User: The target is a YopX family protein from Streptococcus equi.

Target sequence: MNKEFRVWDSLCKEMNLVEIINYEDSKIYPFCKEGFKRIMHFDEAVLMQLAYYDDNVVIYDKDILRDSNSGKLGVVVYSYKHCVWKVITQTKDELLFDWLDCDVVGNAYENPELLKGIW

Starting nanobody, numbered sequentially along the chain: EVQLVESGGGLVQPGGSLRLSCAASGYTFSFDTMGWYRQAPGKGREFVAAIFFGGSPVYADSVKGRFTISRDNSKNTVYLQMNSLRAEDTAVYYCAAQNWEYPEDNYWGQGTQVTVSS

All structures, and all judgments of whether binding strengthens, weakens or holds, are computed rather than measured.

Binder S56, in CDR2, only grazes target K13 and P112. What does S56H do?

Expert: Predicted affinity falls sharply. The variant has no reliable pose, so the cause is uncertain, but the bulky histidine ring may not fit here.

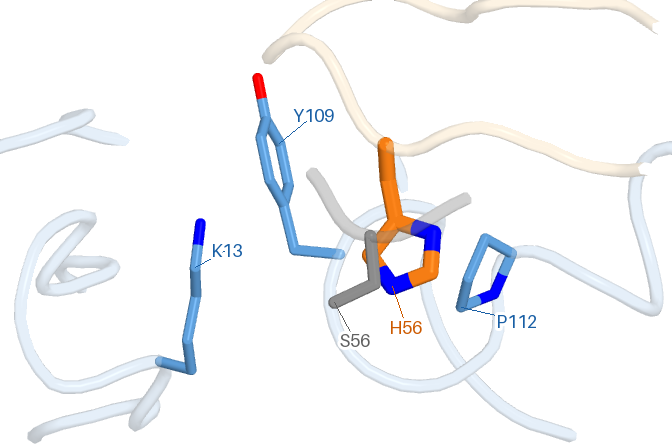
S56H near target K13, Y109 and P112, with the old side chain gray, the new one orange and target residues blue. Here and below, any dashes link polar atoms that lie close in one sampled model; the text follows the consensus of the predictions, so the two can differ.

User: In CDR2, F53 and Y59 make backbone hydrogen bonds with target Y109 and K116, respectively. What about F53P+Y59F?

Expert: This variant ranks far lower and cannot be placed with confidence. Proline lacks a backbone NH and could distort the loop, though the two substitutions cannot be separated.

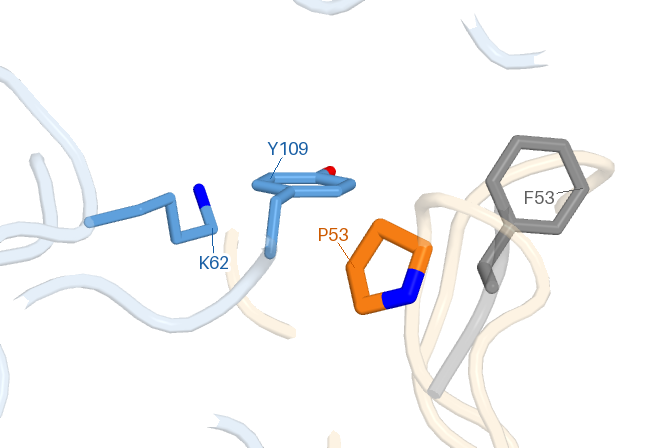
F53P near target K62 and Y109.

User: A50, also in CDR2, rests against target W119. And A50G?

Expert: Predicted affinity is essentially unchanged, so the parent sequence stays. Glycine hardly reaches W119, but binder V58 now does, perhaps compensating.

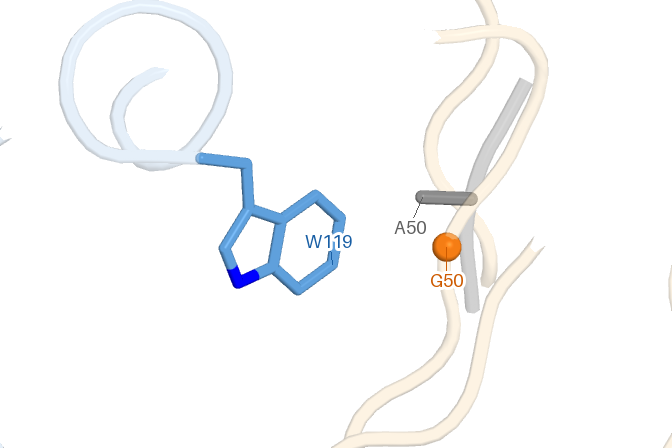
A50G beside target W119.

User: F52 in CDR2 lies against target K62, A108 and Y109. How does F52S fare?

Expert: It is expected to reduce affinity. No dependable pose emerges; serine is probably too small and polar to cover this patch.

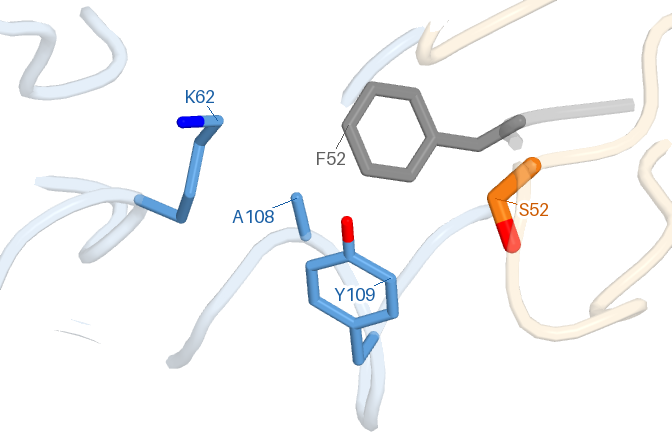
F52S near target K62, A108 and Y109.

User: And F52D, replacing the same ring?

Expert: It ranks far lower, again without a trustworthy pose. Burying a charge against a largely nonpolar surface is likely costly, even with target K62 nearby.

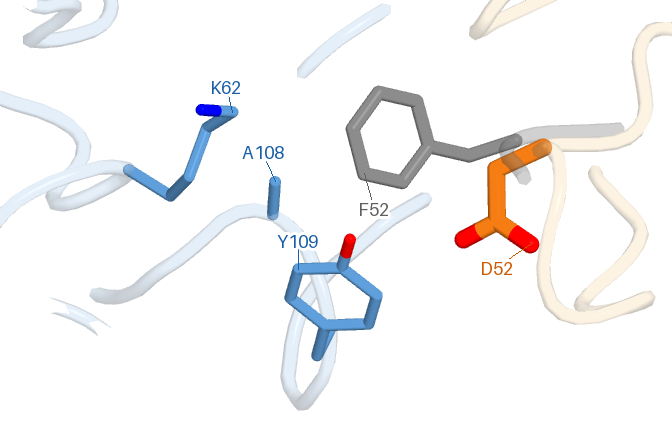
F52D laid onto the parent's pose, with target K62, A108 and Y109.

User: N106 in CDR3 has no lasting contact with the target. What happens with N106M?

Expert: Predicted affinity rises greatly, and this becomes the parent sequence. M106 settles against target W119, where a flexible, nonpolar side chain plausibly suits the indole ring. Binder F52 also reaches W119, although F53 and G54 lose backbone hydrogen bonds to target Y109 and W8.

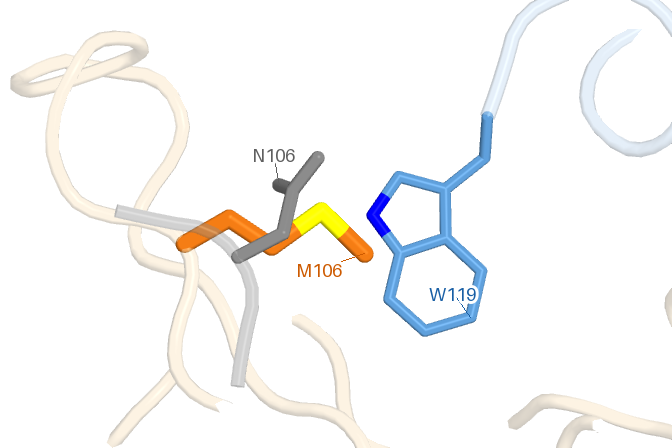
N106M beside target W119.

User: V58 in CDR2 touches target P112, E113 and K116. E101 in CDR3 forms a salt bridge with target K62 and lies against Y80, hydrogen bonding backbone to backbone. What about V58S+E101N?

Expert: The pair is expected to enhance affinity and is carried forward. S58 touches only K116. N101 gives up the salt bridge, keeps the Y80 contacts and hydrogen bonds to the backbone of target Y78, while binder W100 gains contacts with target K62, A108 and L115. A closer CDR3 fit may explain the gain, but neither substitution is isolated.

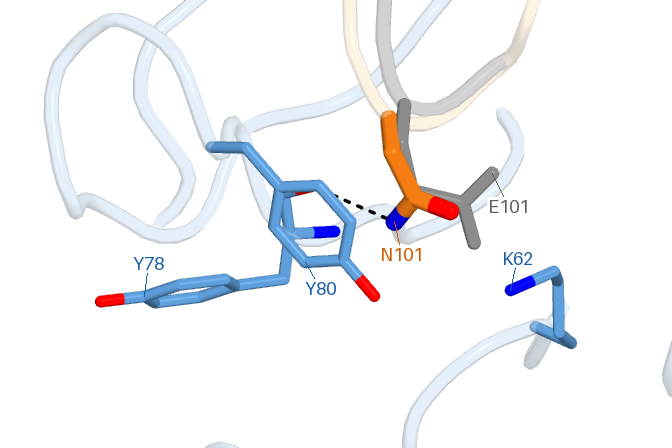
E101N with target K62, Y78 and Y80.

User: With N101 bonded to target Y78 and Y80, what does N101W do?

Expert: Predicted affinity drops steeply, and no pose is reliable. Tryptophan probably crowds the site and cannot reproduce the amide's hydrogen bond.

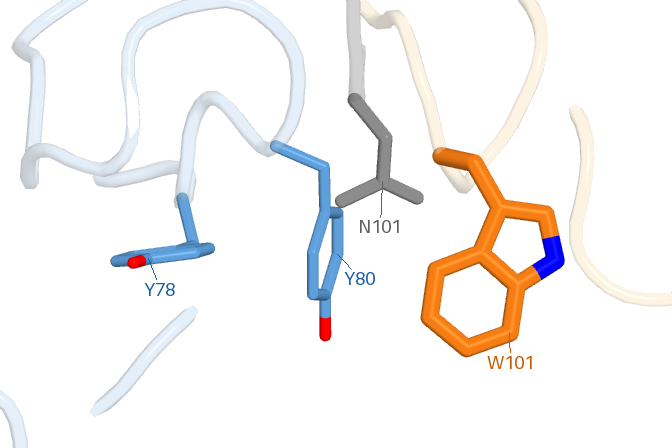
N101W near target Y78 and Y80.

User: S58 sits against target K116. What about S58T?

Expert: It ranks about level and is not kept. Threonine makes the same contact, so its extra methyl seems to add little.

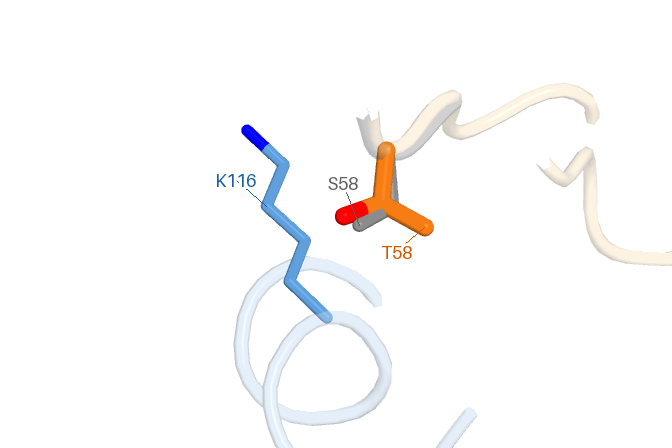
S58T beside target K116.

User: E104 in CDR3 hydrogen bonds to target S79 and H82, touches K81, forms a salt bridge with K86 and sits near the like-charged D93. With S58 still on target K116, how does S58L+E104D fare?

Expert: This variant ranks much lower. L58 moves to target L115. D104 keeps the H82 bond and stays near D93 but loses S79, K81 and K86, and binder D105 loses its salt bridge with K81. Aspartate may be too short, though leucine could share the blame.

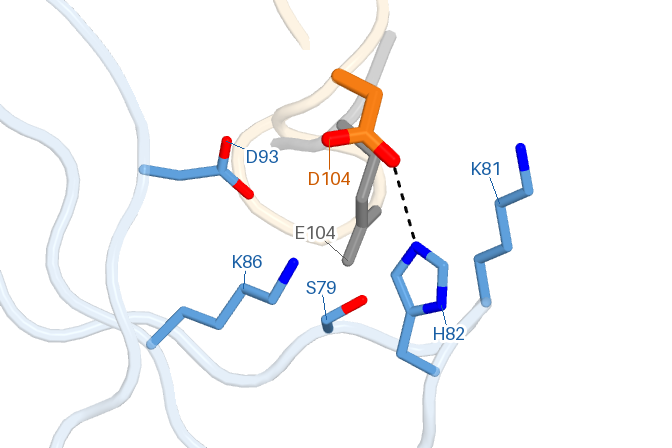
E104D with target S79, K81, H82, K86 and D93.

User: F53 now rests on target Y109, and S56 brushes P112. What about F53I+S56A?

Expert: Predicted affinity holds about steady, and the parent sequence stays. I53 has no persistent contact and A56 still brushes P112, suggesting that neither the ring nor the hydroxyl is essential.

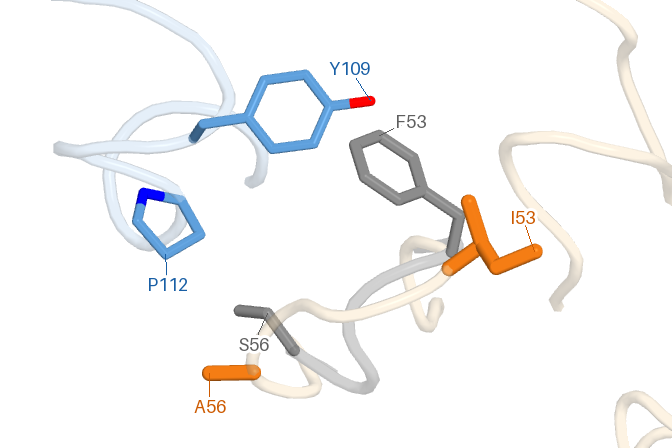
F53I+S56A with target Y109 and P112.

User: S58L+D105G changes the serine on target K116 and the CDR3 aspartate paired with target K81. What follows?

Expert: It is expected to reduce affinity greatly. L58 stays on K116, but the K81 salt bridge disappears, and binder P103 and E104 lose contacts with target V77, S79 and H82. Glycine may loosen CDR3. However, S58L appears in both this variant and the E104D one, so it could account for either decline.

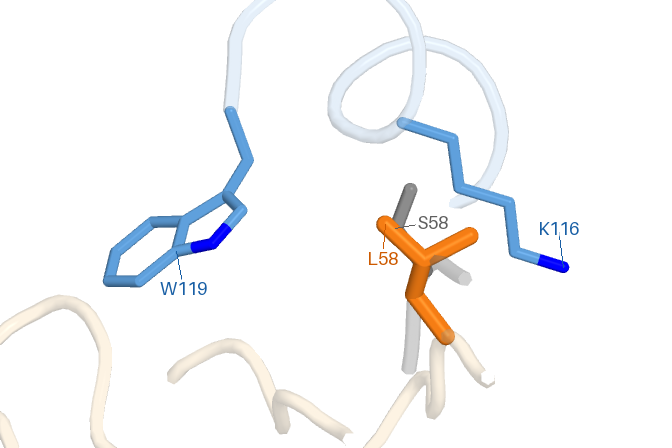
S58L with target K116 and W119.

User: T33 in CDR1 touches target W119, while G54 in CDR2 has no stable contact. And T33I+G54L?

Expert: Predicted affinity rises, giving a new parent sequence. I33 stays on W119. L54 lies against target S10, E44 and V46 and restores the backbone hydrogen bond with W8. Both add nonpolar surface that probably helps, but their shares are unknown.

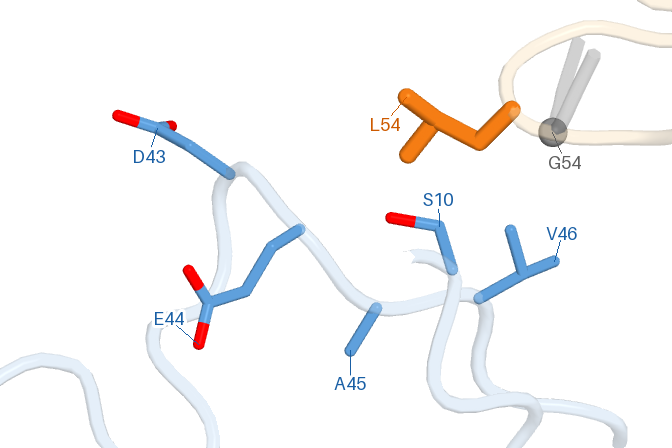
G54L, with the old binder laid onto the new pose, near target S10, D43, E44, A45 and V46.

User: F52 now contacts target A108, Y109 and L115. What does F52L do?

Expert: The variant ranks higher and is carried forward. Leucine keeps all three contacts, while binder Q98 gains target W119 and binder W100 gains A108. Unlike serine or aspartate, leucine preserves the hydrophobic cover, and its smaller size may let its neighbors settle closer.

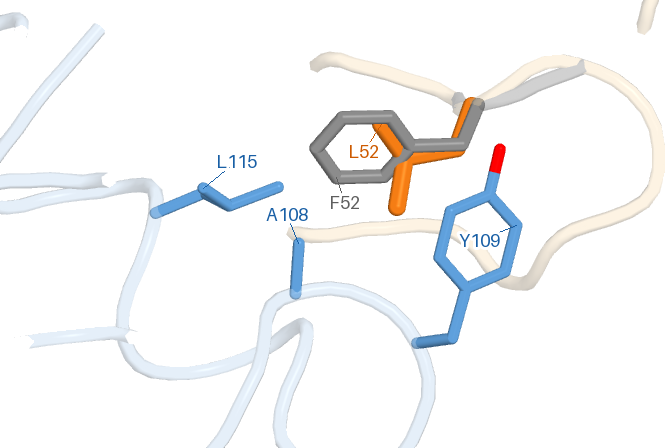
F52L with target A108, Y109 and L115.

User: S56 skims target K13 and P112, and S58 now hydrogen bonds to the P112 backbone. What about S56G+S58V?

Expert: Predicted affinity barely moves, so the parent sequence is retained. G56 skims P112, and V58 trades the hydrogen bond for contact with target P112, E113 and K116, possibly an even exchange.

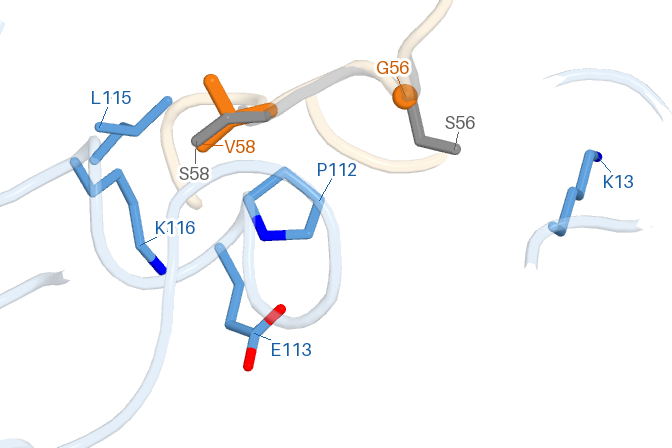
S56G+S58V with target K13, P112, E113, L115 and K116.

User: G35 in CDR1 and P57 in CDR2 lightly touch target W119 and P112, respectively. How does G35S+P57E fare?

Expert: It ranks far lower. The pose shifts: S35 has no steady contact, E57 just reaches target K116, and framework residues Y37 and F47 lose their respective contacts with target W119 and K116. Serine may crowd W119, or losing proline may relax CDR2.

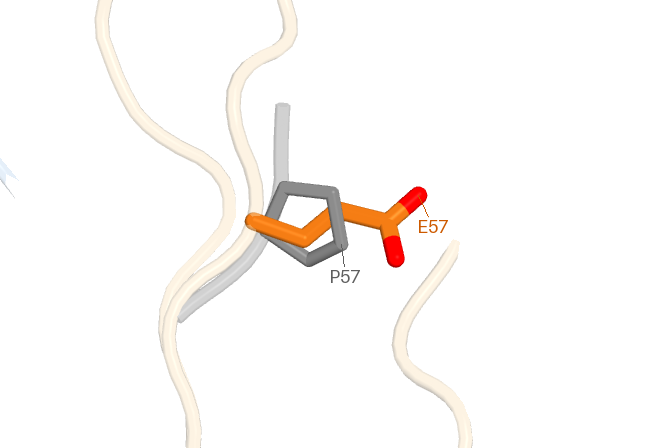
P57E, with the old binder laid onto the new pose and no target residue close enough to draw.

User: Which design is best overall?

Expert: It is T33I+F52L+G54L+V58S+E101N+N106M, which ranks far higher than the start and has a confidently predicted interface.

Its sequence: EVQLVESGGGLVQPGGSLRLSCAASGYTFSFDIMGWYRQAPGKGREFVAAILFLGSPSYADSVKGRFTISRDNSKNTVYLQMNSLRAEDTAVYYCAAQNWNYPEDMYWGQGTQVTVSS

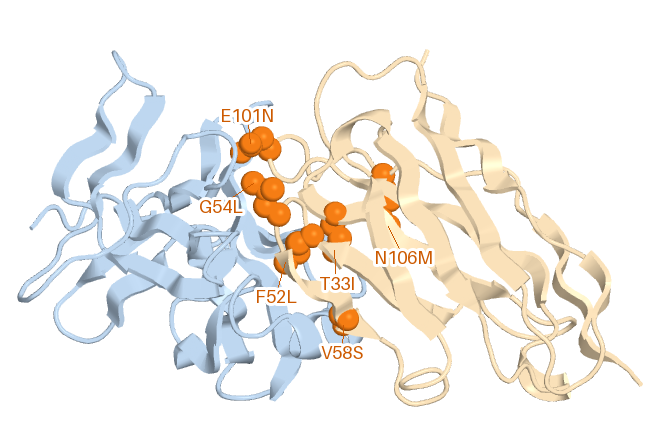
The final complex, with the target pale blue, the binder pale orange and side chains differing from the start as orange spheres.

User: What does this target want from a binder?

Expert: The predictions favor enclosing target W119 with nonpolar side chains, notably binder M106, along with I33, Y37 and F47. They favor leucine at binder 52, against target A108, Y109 and L115, and, less certainly, at 54, against S10, E44 and V46.

In CDR3, W100 and P103 cover target V77 and I88, though neither is varied. The favored design has a compact amide at 101 for the target's Y78 backbone, and keeps E104 and D105 near target K86 and K81.

Binder 56 appears to prefer small residues, and 58 tolerates serine, threonine or valine. The predictions disfavor small polar or acidic residues at 52, histidine at 56 and tryptophan at 101. F53P+Y59F, G35S+P57E and S58L with either E104D or D105G are also best avoided, although the responsible substitution in each pair remains unresolved.